Designing a nanobody against a thioredoxin family protein

The target is a thioredoxin family protein, or possibly one domain of it: MNVGIVFFGASWCRPCKAAWPLTQRMAEEFGVALDYVDVEYGDNRANDVTAIPTVRAYDEHGDMVAEIRGNVSQGQLDAFFGELS

The starting nanobody, numbered sequentially along its chain, is: EVQLVESGGGLVQAGDSLRLSCTASGRIPSRAAMAWFRQAPGKEREFVSVIIPKFDYTDYADSVRGRFSISADSAKNTVYLQMNSLKPEDTAVYYCAVGEIRAGKDPMGEDAYDHWGQGTQVTVSS

Predicted complex (target, then binder):
């Protein structure tokens, strides 16, 4: 199953700035695509986002199969990416 | 049009707590940022704290982090600032502000906010 990862954040969001490089490293390590979506802009994928940072995995049909909502730590990223394997 | 009314200011001693309230009238945008700023005598107005309920996001100026807490009650159109461990340096007029999140506008900056309250005085004696 192919998944794409989307990181939802904002340029002024301090937890996002801390979590983004951790998420980038994990996506590289697992060989999965990663997009950054800035919630200030009109991307429809952010319409139902209720916390930042938020990290989501979407399958090839566009369905969300995993999520970290709000508190994006290394431990949560380990669990999140572990679910994808 | 949004009108903002602050309350809860007063005179307290160092170490005390106060809770400020800011009640909004009129329509608040779904992507609103709601913030507290303060201005001490002879100083420029400075950022204190922000809440963005849509994204469950809060942030604080470093000078108040760990002592102040911002929260919101959307049913009452009210934002709160709980101020603990107050210091004389916290003496200022505290202003509530509301704006809509926009590309290129930092919610820690005054330029992000379209509507401002009249301010409430907080005085912390040593």

All structures here are computed, and each verdict on binding is a prediction drawn from the modelled interface, not a measurement.

Trial 1. Y57R+R102W changes the binder's Tyr57, in CDR2, which packs against target Trp12, Cys13 and Ile52, and its Arg102, in CDR3, which only grazes target Glu40. The variant ranks far lower than the starting design, its parent. No reliable pose emerges. Losing the aromatic ring from a largely nonpolar patch is a plausible cause, though either mutation could be responsible.

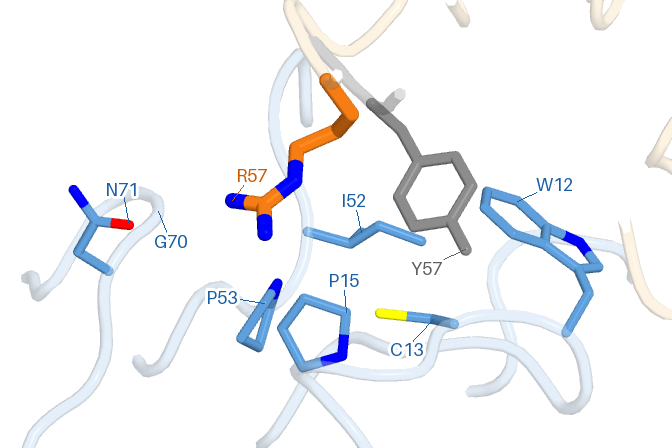
Y57R near target Trp12, Cys13 and Ile52, with the old side chain gray, the new one orange and target residues blue. The close-ups each come from a single predicted structure, whose polar contacts are dashed; the discussion ignores those that don't recur across predictions.

Trial 2. In D56N+P107L, the binder gives up Asp56, which lies against target Ala51 and forms a salt bridge with Arg69, and Pro107, which rests on target Trp12. The modelled interface deteriorates sharply, and the binder cannot be placed with confidence. Asparagine lacks the charge for a salt bridge and leucine lacks proline's rigidity, so both losses may matter.

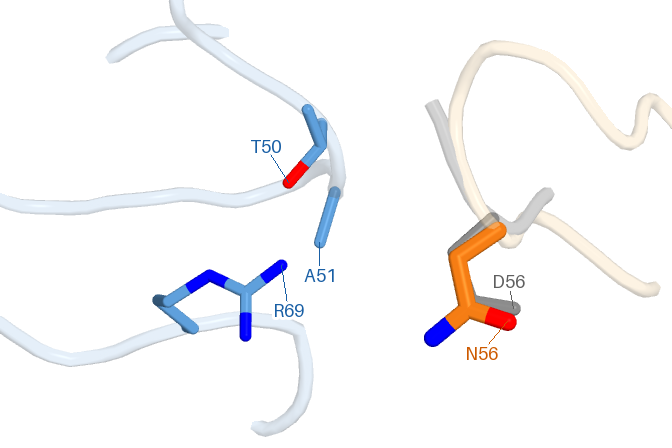
D56N beside target Thr50, Ala51 and Arg69.

Trial 3. K54T+A103R replaces the binder's Lys54, which hydrogen-bonds to the backbone of target Asn47 and Val49, and Ala103, which packs on target Tyr41. This pair ranks worse. Arg103 still meets Tyr41, but Thr54 merely brushes target Val49, Thr50 and Ala51, and the binder's Tyr57 loses touch with target Ile52. Threonine is probably too short to reach lysine's partners, although arginine may share the blame.

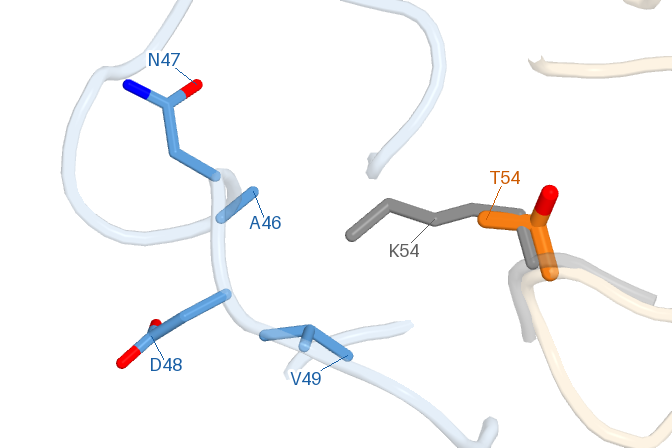
K54T near target Asn47, Asp48 and Val49.

Trial 4. R31Y acts on CDR1, where the binder's Arg31 hydrogen-bonds to the backbone of target Val39. The design ranks lower. Tyr31 finds no lasting contact, and the binder's Lys54 also loses its backbone hydrogen bonds. A long, flexible donor seems to suit this spot better than a ring, perhaps helping to seat the rest of the binder.

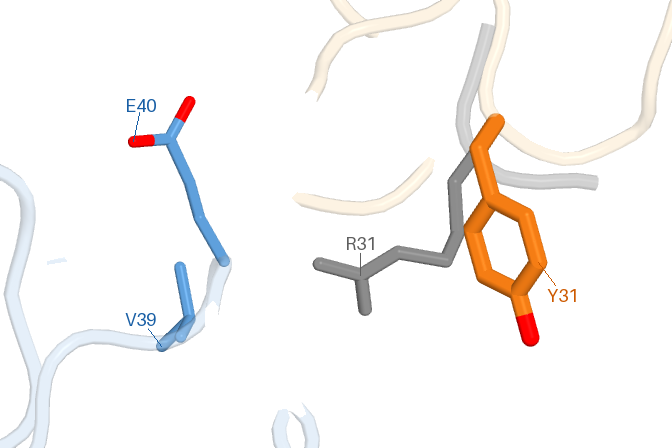
R31Y beside target Val39 and Glu40.

Trial 5. R31N+Y57R combines changes to the binder's Arg31, the donor to target Val39, and Tyr57, the ring against target Trp12, Cys13 and Ile52. The result ranks far below the parent and has no trustworthy pose. Arg57 is shared with trial 1, which casts suspicion on it, but the short Asn31 may also fail to reach Val39.

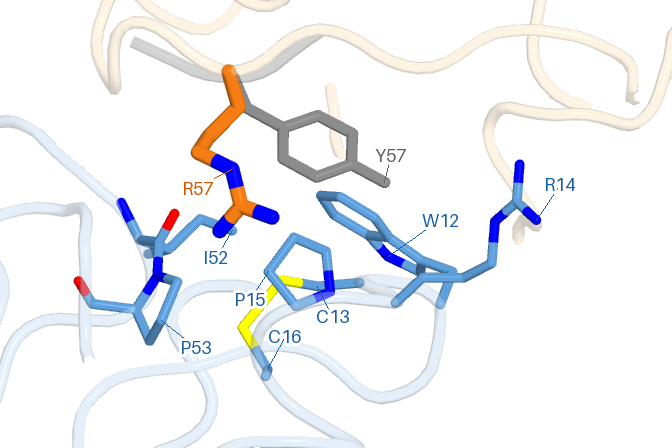
Y57R near target Trp12, Cys13 and Ile52, with the variant laid onto the parent's pose.

Trial 6. Y57M+P107V puts nonpolar side chains in place of the binder's Tyr57 and Pro107, both of which touch target Trp12. The modelled interface deteriorates greatly. Met57 keeps only target Cys13, and Val107 hardly reaches Trp12.

Other contacts shift. The binder's Arg31 trades its backbone bond for a salt bridge with target Glu40, and its Lys54 loses its hydrogen bonds. Its Phe55 gains target Trp12, while its Gly104 backbone bonds to target Ser11. Hydrophobicity alone appears insufficient without the shape of the original rings.

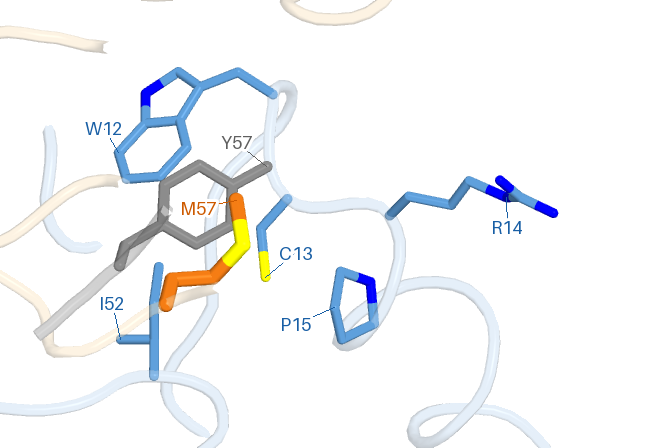
Y57M beside target Trp12, Cys13 and Ile52.

Trial 7. D59W+G104Y adds bulk at the binder's Asp59, a salt-bridge partner of target Arg14, and Gly104, which skims target Glu40. The variant ranks much worse. Trp59 packs on target Arg14 and Pro15, Tyr104 packs and hydrogen-bonds with target Tyr41, and the binder's Tyr57 gains contacts with Arg14 and Pro15. However, target Arg14 loses its salt bridges to binder positions 59 and 62, and target Val49 loses the binder's Lys54 and Phe55. The new contacts apparently cannot repay these losses.

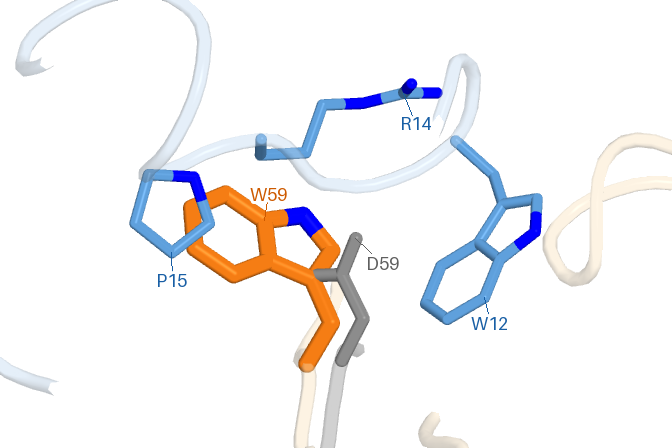
D59W next to target Trp12, Arg14 and Pro15.

Trial 8. A103P alters the CDR3 alanine that packs on target Tyr41. The modelled interface improves, and this design becomes the parent. Pro103 keeps Tyr41 and adds target Glu40. Its compact ring probably covers more surface and may also steady the loop.

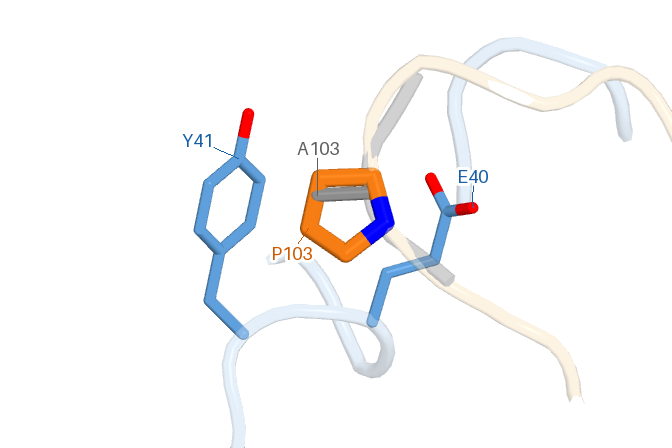
A103P beside target Glu40 and Tyr41.

Trial 9. I28L+Y57W changes the binder's Ile28, a CDR1 residue with no persistent target contact, and Tyr57, on the patch formed by target Trp12, Cys13 and Ile52. The variant ranks higher, so both mutations are carried forward. Leu28 stays out of contact, while Trp57 keeps the tyrosine's partners. A broader aromatic ring may cover the patch better, but the pairing leaves the credit uncertain.

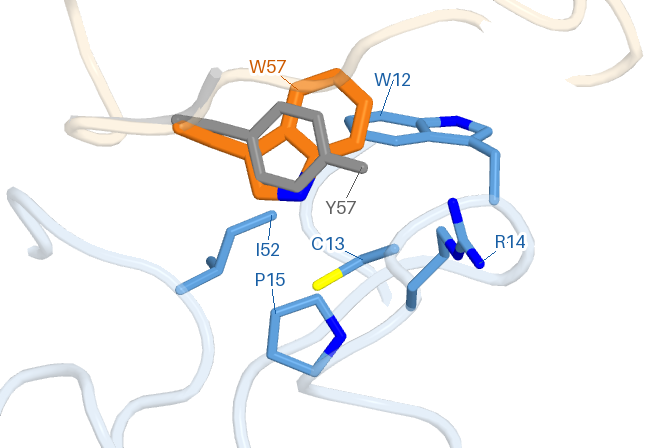
Y57W against target Trp12, Cys13 and Ile52.

Trial 10. P107S changes only the CDR3 proline that rests on target Trp12. The ranking falls far below the parent's, with no dependable pose. This isolates Pro107 as important, probably because its ring both packs against the tryptophan and constrains the loop. Small, polar serine does neither well.

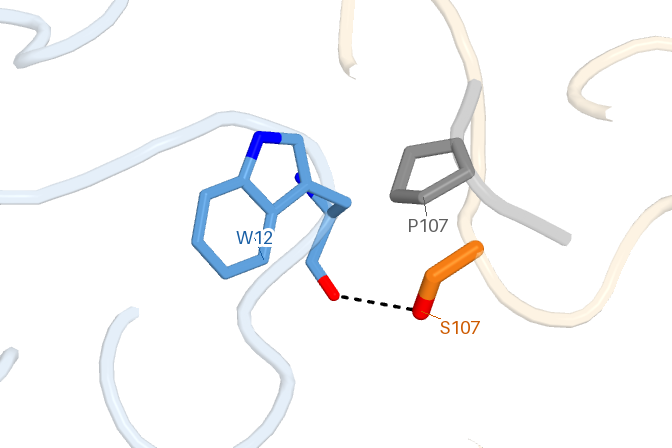
P107S beside target Trp12.

Trial 11. I52L+D106K involves the binder's own Ile52, which packs on target Trp12, and its Asp106, which only just reaches that residue. This design ranks better and takes over as the parent. Leu52 keeps the contact, and the binder's Lys106 and Met108 now pack on Trp12 too. Lysine's long aliphatic stem and leucine's different branching may enclose the ring more fully, though their contributions cannot be separated.

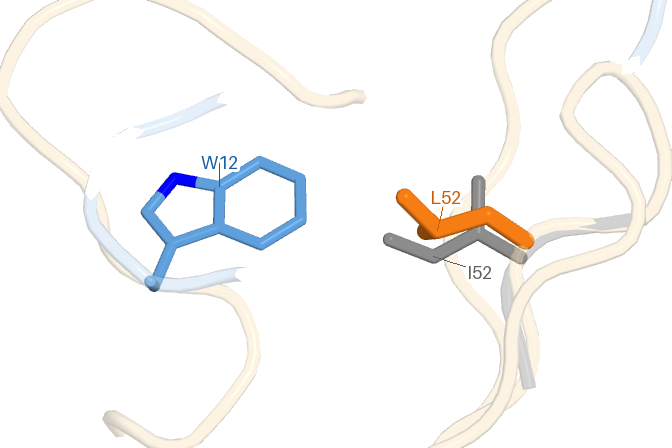
I52L against target Trp12.

Trial 12. P107D places a carboxylate where the binder's proline meets target Trp12. The variant ranks far lower and yields no convincing pose. A negative charge is a poor partner for a tryptophan face. Since uncharged serine also fares badly, though, losing the proline is the likelier common cause.

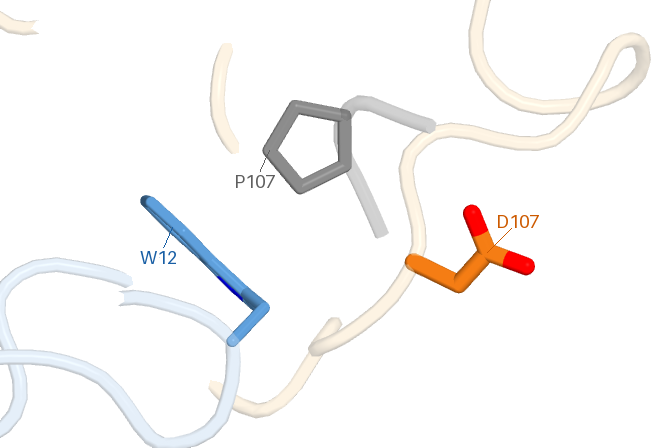
P107D near target Trp12, with the variant laid onto the parent's pose.

Trial 13. R102L+G104T replaces the binder's Arg102 and Gly104, each in faint contact with target Glu40. The modelled interface deteriorates severely. Leu102 still grazes Glu40 and Thr104 has no stable contact, which hardly explains so large a drop. The loop may need glycine's backbone freedom, an idea consistent with trial 7, or arginine's charge near the glutamate.

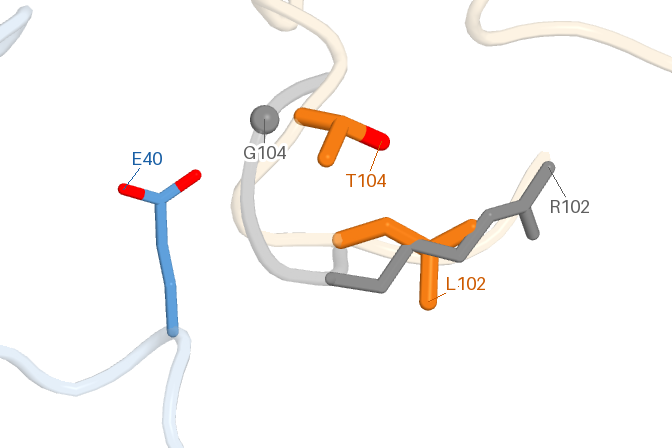
R102L+G104T near target Glu40.

Trial 14. K105R swaps the binder's Lys105, which lightly touches target Glu40, for another basic residue. The ranking is essentially unchanged, and the parent is kept. Arg105 makes the same marginal contact, as might be expected of a conservative change at the edge of an interface.

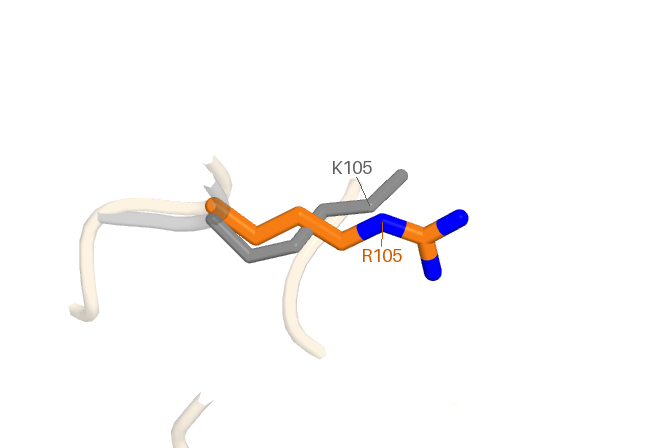
K105R, with no target residue close enough to be drawn.

Trial 15. F55P replaces the binder's Phe55, which packs among target Val39, Val49, Ala51 and Ile52 and forms a backbone-to-backbone hydrogen bond with that isoleucine. The design ranks far worse, and its placement becomes uncertain. Proline is probably too small for this hydrophobic site. It also lacks a backbone NH and may distort the loop, putting the hydrogen bond at risk.

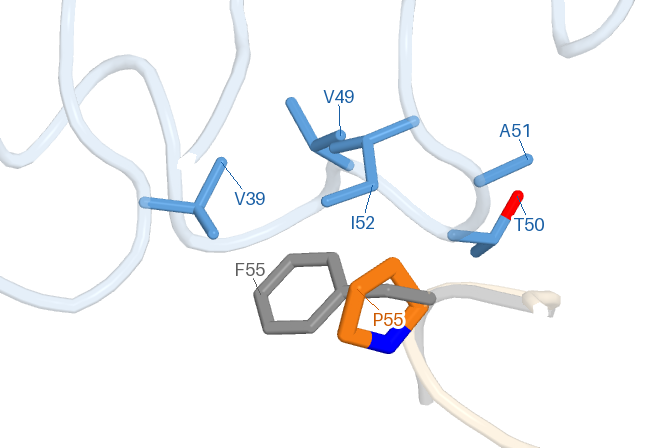
F55P among target Val39, Val49, Ala51 and Ile52.

Trial 16. W57R+I101L changes the binder's Trp57, against target Trp12, Cys13 and Ile52, and Ile101, which has shifted from target Glu40 at the start to Val39 in this parent. The variant ranks much lower, without a credible pose. Every design carrying Arg57 has now lost its pose, suggesting that the patch resists a charged side chain, although that mutation is never tested alone.

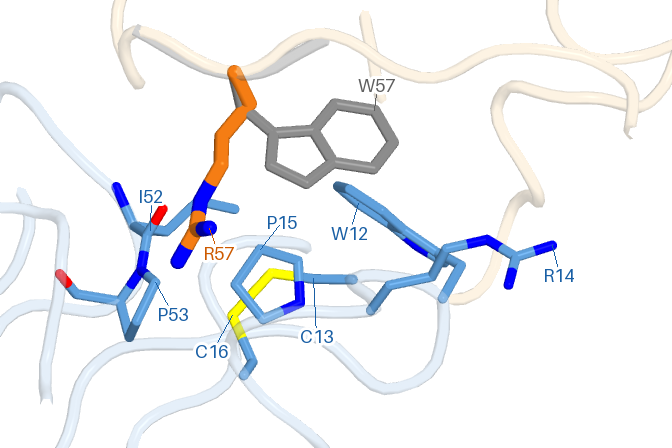
W57R near target Trp12, Cys13 and Ile52, with the variant laid onto the parent's pose.

The best design overall comes from trial 11 and carries I28L+I52L+Y57W+A103P+D106K. It ranks far higher than the start and has a confidently predicted interface. Its sequence is: EVQLVESGGGLVQAGDSLRLSCTASGRLPSRAAMAWFRQAPGKEREFVSVILPKFDWTDYADSVRGRFSISADSAKNTVYLQMNSLKPEDTAVYYCAVGEIRPGKKPMGEDAYDHWGQGTQVTVSS

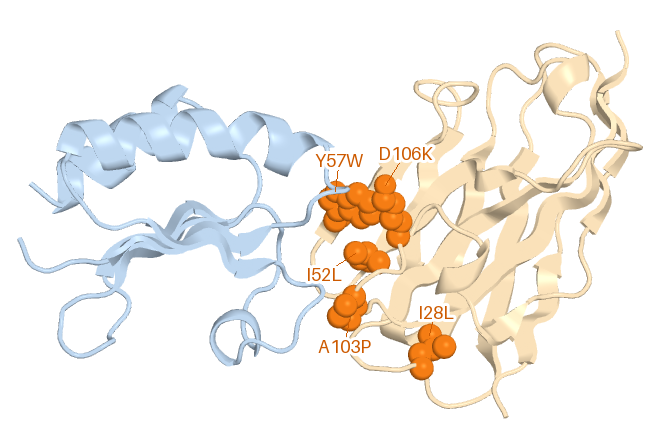
The final complex, with the target pale blue, the binder pale orange and side chains that differ from the start as orange spheres.

The predictions favor a binder that surrounds target Trp12 with nonpolar surface, supplied here by Leu52, Trp57, Pro107, Met108 and probably the stem of Lys106. Binder position 57 does best with an aromatic ring, and position 107 with proline. The binder's Phe55 fills the neighboring hydrophobic site, its Ile101 covers target Val39, and a compact proline at 103 suits target Glu40 and Tyr41.

Around this core, the models favor long donors, the binder's Arg31 and Lys54, that reach the target backbone at Val39, Asn47 and Val49. The best design also keeps acidic residues opposite the target's arginines: Asp56 for Arg69, and Asp59 and Asp62 for Arg14.

On the binder, the predictions argue against replacing Pro107, putting proline at 55 or putting tyrosine at 31. Evidence from paired mutations also cautions against arginine or methionine at 57, shortening Lys54, removing the salt bridges, and disturbing Arg102 or Gly104.